The site on this target, a predicted bacterial HD-superfamily hydrolase, posed a problem of mixed chemistry. Exposed leucines lay close to acidic, basic and neutral polar side chains, so a binder had to cover greasy surface without stranding the polar groups beside it.

Target sequence, possibly one domain of the protein: MISKEFIRKEFPEFDWIEDVELRDKCVAVLQEGIEAGGWTEETVYQCPIAVSEMSADCPVHNLDHIHDVTNMCKAVCDWLLPRYSFMQVDWDIIIAAALLHDVGKFTEYGVNDQGKPVYTEKAKLMRHPLAGALLASKHGLPDKLVQIIATHSFEGNRSYQCPEALLMKRIDTAQFGMVNYFFPAKKAVE

Starting 65-residue minibinder: SDSEEFREELSEYMEEAREQGDPERLQYVRVLRRAAKDSSPRVQRIILETYIAYLEGEDDEDDDA

This is the structural model for those sequences.
Amino acid sequence: MISKEFIRKEFPEFDWIEDVELRDKCVAVLQEGIEAGGWTEETVYQCPIAVSEMSADCPVHNLDHIHDVTNMCKAVCDWLLPRYSFMQVDWDIIIAAALLHDVGKFTEYGVNDQGKPVYTEKAKLMRHPLAGALLASKHGLPDKLVQIIATHSFEGNRSYQCPEALLMKRIDTAQFGMVNYFFPAKKAVE
Amino acid sequence: SDSEEFREELSEYMEEAREQGDPERLQYVRVLRRAAKDSSPRVQRIILETYIAYLEGEDDEDDDA
């Protein structure tokens, strides 16, 4: 089990969301995703960032990834938005999307008795972008946010991307690619 | 309606997956159908426009994103 108080302490980034109702719903979505995967306050840090793409000794986990993407989105916005007034984006949506985009991984991934990242049986039924979008929709999050979550991975490569989605998806790919370079599933022999 | 169109389109994919002997695709299509039944119109549209479209273009993955 994982409390909302623990989540708020672990993710101070939720305080960046200005709309309190939106923020509270986002916290509830993350809580339900973590609990649905059987994770606890003690084990949640072990949820892998990936199963097929990273070596088993990759030290960057799903929580780290969510922190990284959220903080990188903020850093990019802090630089770009003051420079270009035409870049009109919804701050709350960017931060919420970054915090929630991979919530479905808590049910998609697990660790076996040797600590190795594995896909769960639920992963055979549904990948994390749609699973996360369903959770967000269930909690009454805005359709825009639901769409960003649903389309943030390869299934959405040809889907419409609003500016918030475009930014978050590119930041997500950048963080993942950097980690993957150093911890690839197959060792680079050269 | 979107629900009827969605069910019809998924039924076609289910038959195709069954004929090809692709149990993973059949399972995935069943999951999409079930998700759409209890979902908002927004999620139904996402499933149709993004996820069905992805299944149709599954082998076309030469983008570096």

The binder's second helix lay against target L125, M126 and L134, while its third ran past L130 and the stretch from D143 to S159. Each trial altered the incumbent, meaning the best design so far. All structures, and all verdicts on whether binding rose, fell or held steady, came from computation rather than measurement.

## Trial 1: I47->A

Binder I47, in the third helix, rested against target L130. Cutting it back to alanine was predicted to destabilize the complex severely, and the starting design stayed.

The variant could not be placed reliably on the target. With these particular neighbors and this seating of the helix, the isoleucine probably supplied nonpolar contact that a methyl group could not make up.

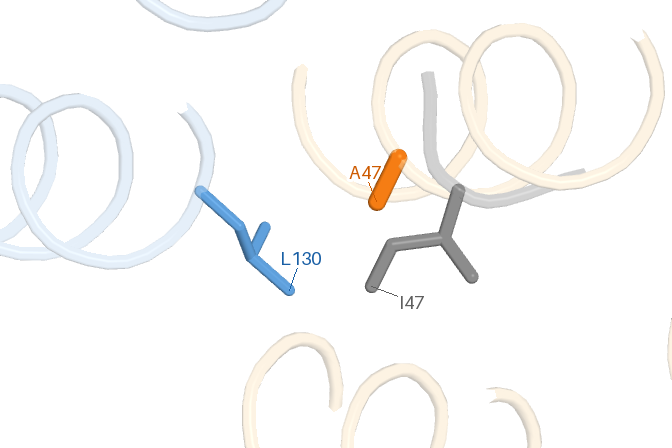
I47->A beside target L130, with the old side chain gray, the new one orange and target residues blue. Here and below, any dashes link polar atoms that lie close in one sampled model; the text counts only contacts that most of the models share.

## Trial 2: Y54->G

Farther along that helix, the ring of binder Y54 lay against target F154 and E155. Glycine here was predicted to destabilize the complex and was dropped.

No dependable binding arrangement emerged. Glycine removed everything the tyrosine offered the target, and its flexibility may also have loosened the helix.

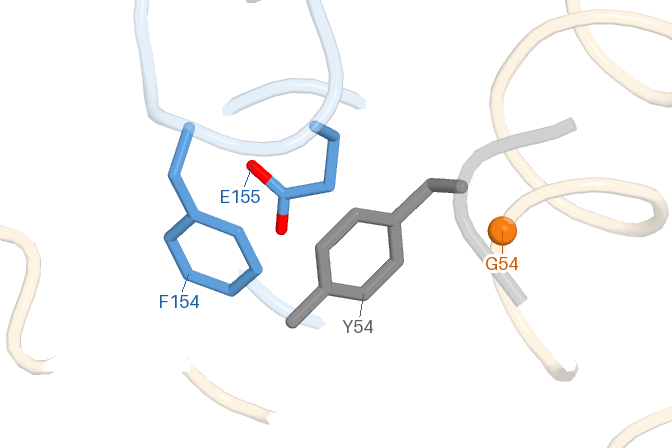
Y54->G with target F154 and E155.

## Trial 3: L32->N and S39->D

Binder L32, in the second helix, grazed target L130, and S39, in the following loop, grazed L134. The prediction for the pair was a strongly destabilized complex, so neither was kept.

The placement became uncertain. Asparagine could have weakened the binder's nonpolar packing, or aspartate could have been costly to desolvate beside a leucine, but the trial could not separate the two.

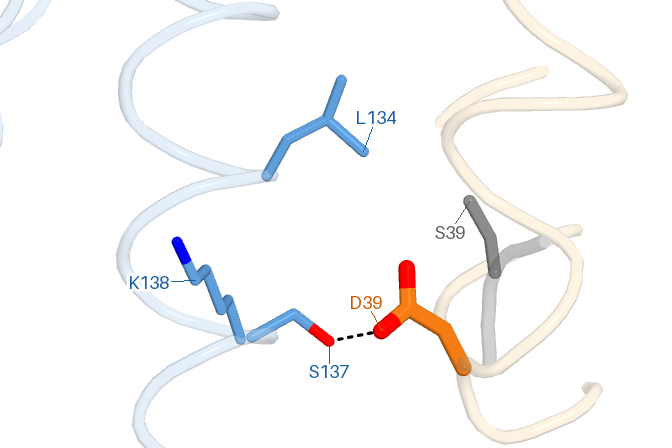
S39->D near target L134, S137 and K138.

## Trial 4: R42->F and T50->V

In the third helix, binder R42 formed a salt bridge with target D143 and a hydrogen bond to Q147. Binder T50 touched T151 and E155 and hydrogen-bonded to S159. Together, the replacements were predicted to leave the stability of the complex about unchanged, and the incumbent remained.

F42 leaned on D143 and Q147 without the polar bonds, while V50 met L130, A150 and E155. The binder moved, bringing its Y28, L32 and I47 against target M126, L130 and L134, respectively. Binder I46 left V146 and A150, and Y51 lost its hydrogen bond to the L130 backbone. New nonpolar contact may have offset the losses.

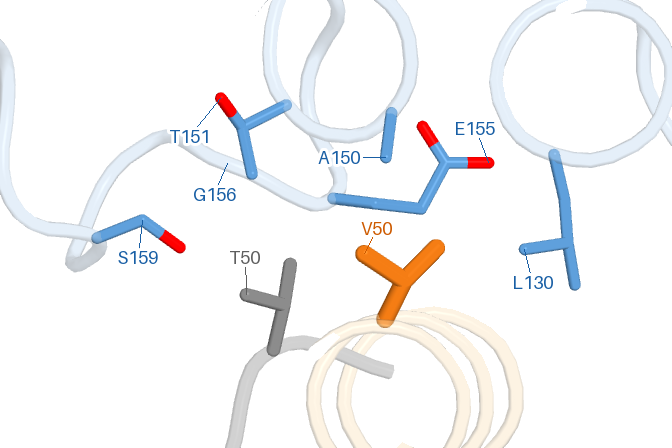
T50->V among target L130, A150, T151, E155 and S159.

## Trial 5: D60->N

Binder D60, in the acidic tail, made a salt bridge with target R158. Its neutral counterpart was predicted to destabilize the complex and was discarded.

The variant's position was poorly defined. Since asparagine has nearly the shape of aspartate, the missing charge was the likeliest cause.

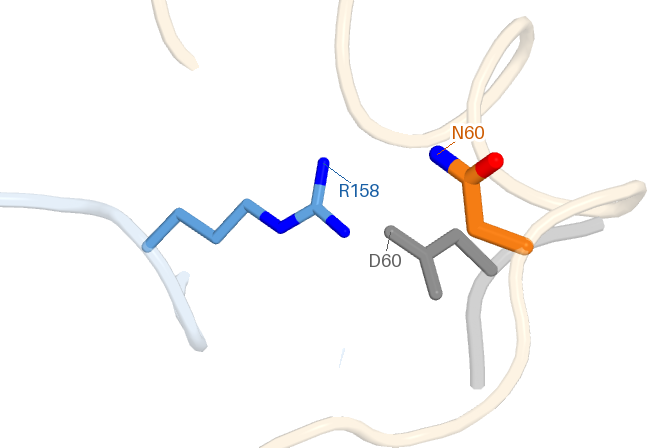
D60->N near target R158, with the variant overlaid on the earlier design's pose.

## Trial 6: Y51->L

Binder Y51, in the third helix, contacted target L130 and E155 and hydrogen-bonded to the backbone of L130 and A150. With leucine there, the complex was predicted to be greatly destabilized, and tyrosine stayed.

No trustworthy model of the bound state resulted. Leucine was still greasy, but presumably lacked the reach and the hydroxyl needed to engage that backbone.

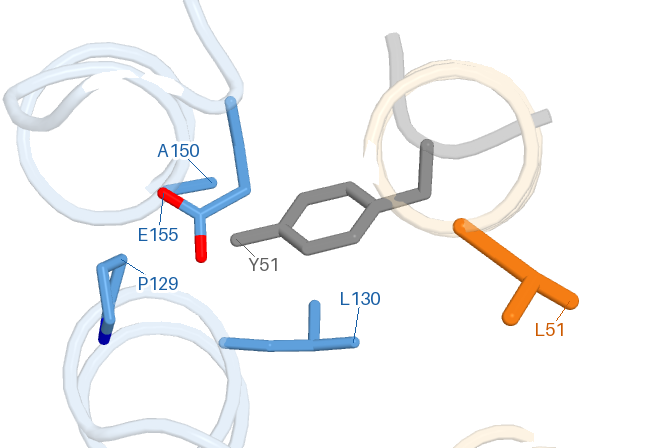
Y51->L with target P129, L130, A150 and E155.

## Trial 7: S40->Q and R42->W

Binder loop residue S40 brushed target S137, and R42 held its polar bonds to D143 and Q147. This combination was predicted to destabilize the complex sharply and went no further.

The model did not settle on a binding mode. Losing arginine seemed an incomplete explanation, because phenylalanine had been tolerated alongside T50->V. The bulkier indole, the longer side chain at 40, or the lack of that accompanying valine could each have mattered.

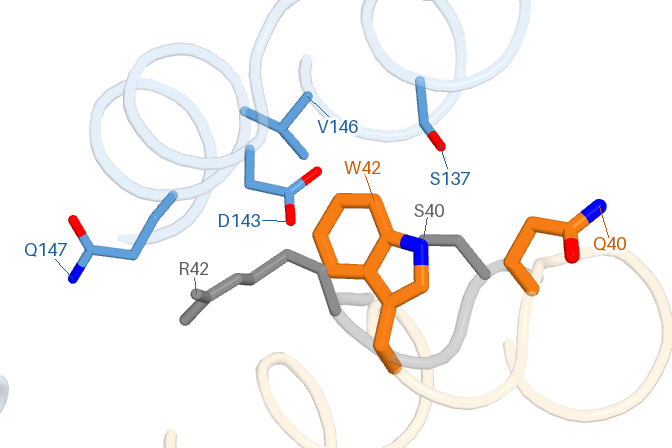
S40->Q and R42->W near target S137, D143, V146 and Q147.

## Trial 8: Y51->W

Here tryptophan replaced the binder tyrosine that bonded to the backbone of target L130 and A150. A large destabilization of the complex was predicted, leaving the incumbent in place.

Again the placement was unreliable. Taken with the leucine result, this suggested that neither greasiness nor aromaticity sufficed, and that tyrosine's shape and terminal hydroxyl were what suited the spot.

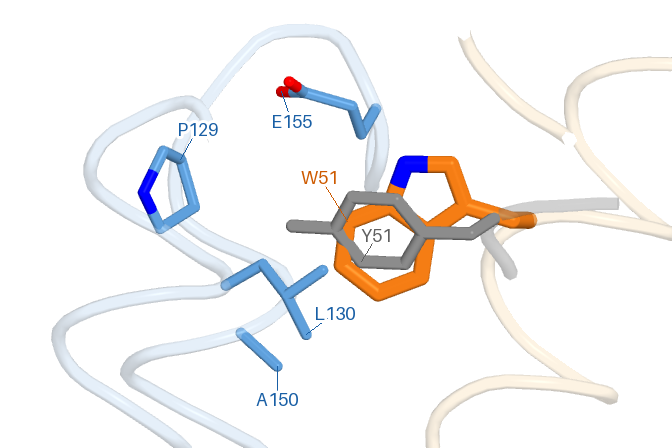
Y51->W with target P129, L130, A150 and E155.

## Trial 9: T50->I

Binder T50 sat against target T151 and E155, hydrogen-bonding to S159. Isoleucine was predicted to destabilize the complex substantially and was rejected.

There was no credible docked structure to inspect. Valine also lacks the hydroxyl and had been accommodated in trial 4, albeit with a second replacement, so isoleucine's extra carbon may have crowded the site.

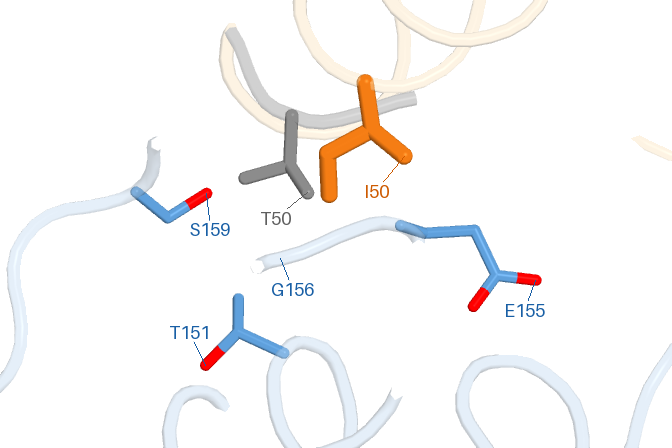
T50->I near target T151, E155 and S159, with the variant overlaid on the earlier design's pose.

## Trial 10: V31->A

Binder V31, in the second helix, pressed against target L125 and M126. The smaller alanine was predicted to stabilize the complex, and this variant became the incumbent.

A31 only skimmed M126, but the binder resettled. Its Y28 and L32 reached M126, and L32 also met L130, while I46 left V146 and A150 and T50 left T151. Valine had perhaps acted as a spacer, holding its neighbors away from the nonpolar patch.

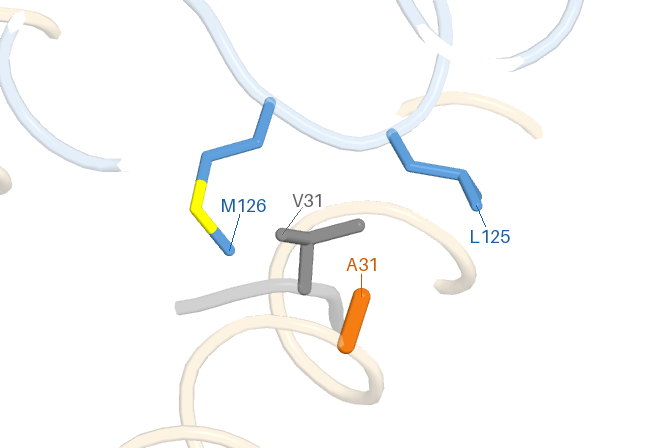
V31->A beside target L125 and M126.

## Trial 11: Y54->F

In the new arrangement, binder Y54 lay against target R127 and F154. Removing just its hydroxyl was predicted to destabilize the complex, so tyrosine was retained.

F54 touched the same residues, and the contacts did not explain the loss. Together with the glycine result, it suggested a preference for the whole tyrosine side chain.

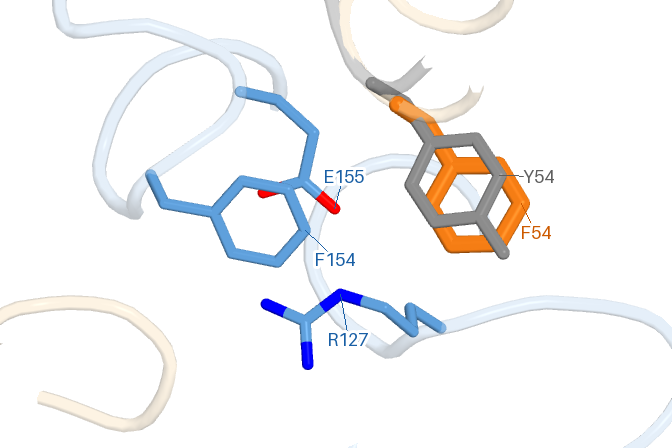
Y54->F with target R127, F154 and E155.

## Trial 12: T50->V

Binder T50 now faced target L130, A150 and E155, with no hydrogen bond to S159. Valine, tried alone this time, was predicted to stabilize the complex and joined A31 in the incumbent.

V50 kept the same partners, while binder V43 traded target S137 for V146. Swapping a hydroxyl for a methyl probably suited the leucine and alanine nearby, without adding isoleucine's bulk.

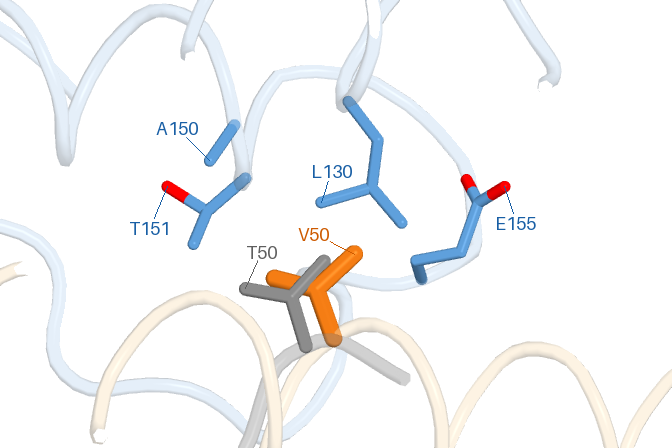
T50->V among target L130, A150, T151 and E155.

## Trial 13: S40->T and V50->E

Binder S40 by then hydrogen-bonded to target D143, and V50 nestled against L130, A150 and E155. The two replacements were predicted to leave the complex heavily destabilized, and both were abandoned.

The bound geometry was unresolved. A carboxylate in a partly nonpolar niche next to E155 was the obvious suspect, although threonine's extra methyl could also have disturbed the loop.

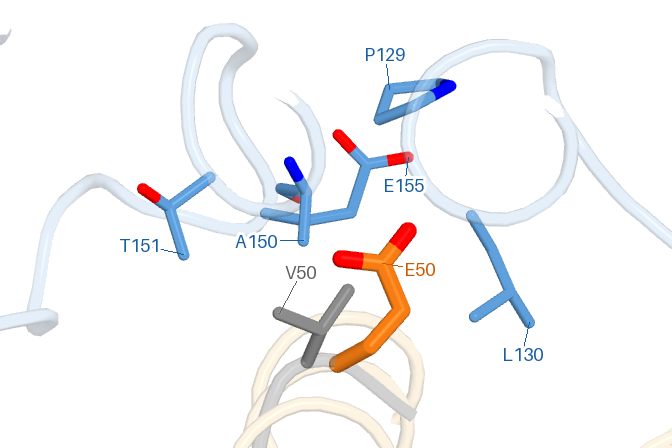
V50->E among target P129, L130, A150, T151 and E155.

## Trial 14: S39->E

Binder S39 made only glancing contact with target L134 and S137. Glutamate was predicted to destabilize the complex by a wide margin, so serine stayed.

E39 actually lay against L134 and hydrogen-bonded to S137, though binder V43 lost V146. These changes hardly accounted for so large a drop. The cost of partly burying a charge was one possibility, consistent with the earlier aspartate variant.

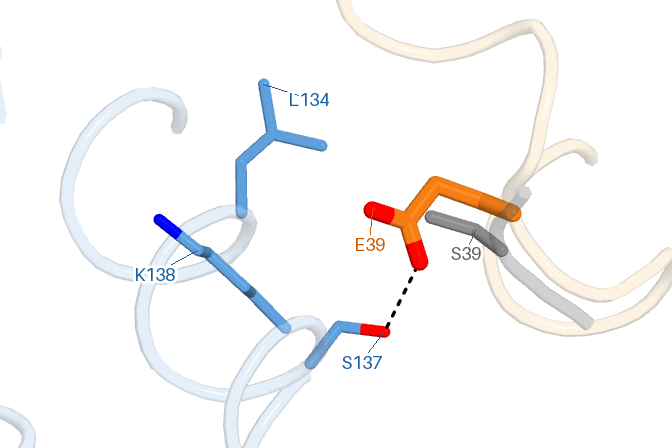
S39->E near target L134, S137 and K138.

## Trial 15: Y28->Q

Binder Y28, in the second helix, spread across target L125, M126 and L130. The computation predicted that glutamine would stabilize the complex, and it was carried forward.

Q28 kept contact with L125 and hydrogen-bonded to the backbone of K124, while binder Y51 gained contact with L130. A slim polar side chain apparently fitted the rim of this patch better than a broad ring.

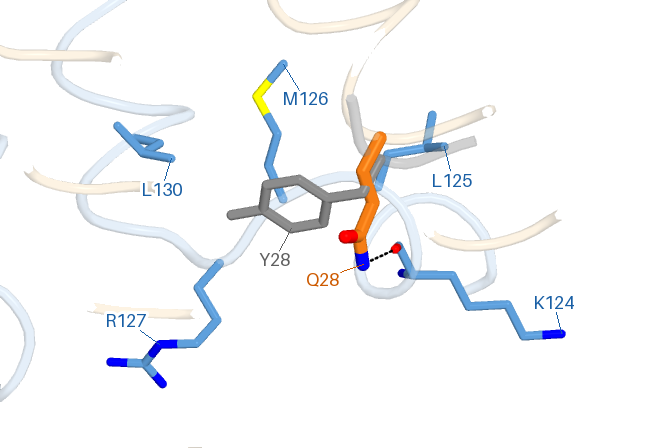
Y28->Q with target K124, L125, M126 and L130.

## Trial 16: Q27->R

Next door, binder Q27 was only just within reach of target L125. With arginine, the predicted stability of the complex was essentially preserved, and the incumbent stood.

R27 remained just as peripheral, which probably explained the indifference. A distant hydrogen bond appeared between the backbone of binder D64 and target K105, without evident benefit.

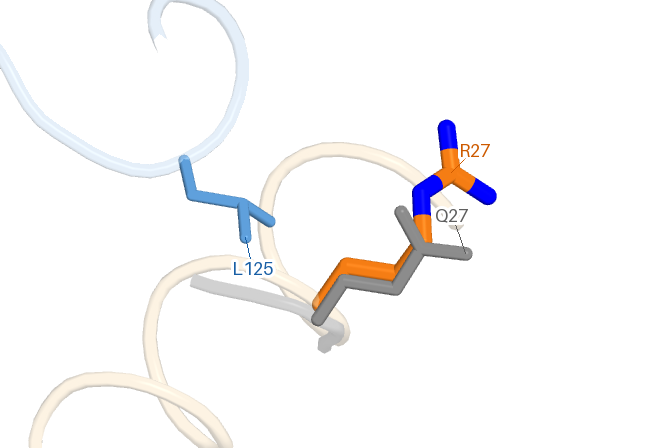
Q27->R beside target L125.

## Trial 17: I46->V and I47->A

In the third helix, binder I46 touched target Q147, and I47 touched L130 and L134. Shortening both was predicted to stabilize the complex, making this variant the incumbent.

V46 stayed on Q147, A47 only brushed the leucines, and binder A36 came against L134. Binder A31, L32 and Y51 lost contact with L125, M126 and L130, respectively. Less bulk may have let the helices seat differently, but neither replacement could be credited alone. I47->A had been very damaging in trial 1, so its effect evidently depended on the surrounding residues.

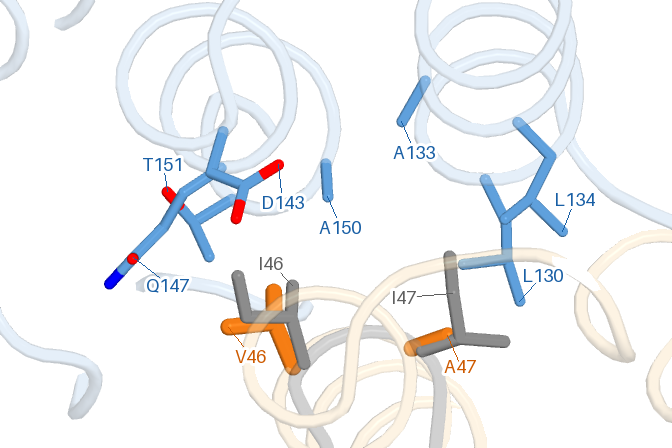
I46->V and I47->A near target L130, L134, Q147 and A150.

## What the target wanted

The best design overall came from trial 17 and carried Y28->Q, V31->A, I46->V, I47->A and T50->V. It was predicted to form a far more stable complex than the start, with a confidently modelled interface.

Final sequence: SDSEEFREELSEYMEEAREQGDPERLQQVRALRRAAKDSSPRVQRVALEVYIAYLEGEDDEDDDA

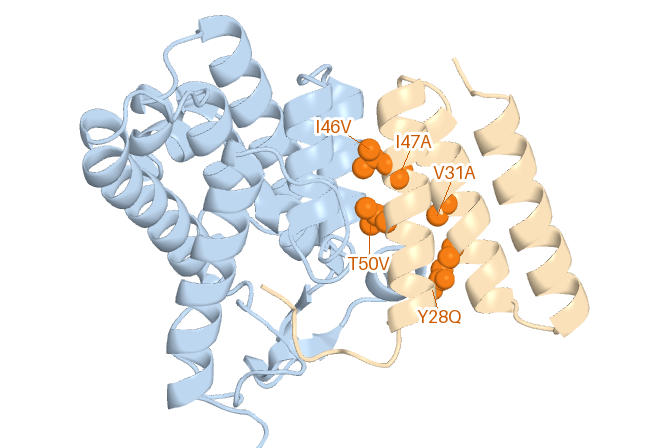
The final complex, with the target pale blue, the binder pale orange and the side chains that differ from the start as orange spheres.

The predictions favored compact nonpolar side chains across the binder's contact face: alanine at 31, and valine at 50 against target L130, A150 and E155. Binder A35 and A36 covered L134, and V43 met V146. Valine at 46 and alanine at 47 were favored only as a pair, after the other replacements.

Polar groups held the edges. Binder Q28 bonded to the target's K124 backbone, S39 to S137, S40 to D143 and R42 to Q147. The tail, D63 through A65, reached target residues including K105, R127, H128 and H152, though no replacement probed it. Tyrosine was preferred at 54, against R127 and E155. Tyrosine at 51 and aspartate at 60 were also preferred when tested, although their early contacts were absent from the final interface.

The predictions argued against acidic residues at 39, anything larger than valine at 50, and substitutes for either tyrosine. More contact did not by itself mean better predicted binding, since every retained replacement made a side chain smaller or kept it about the same size.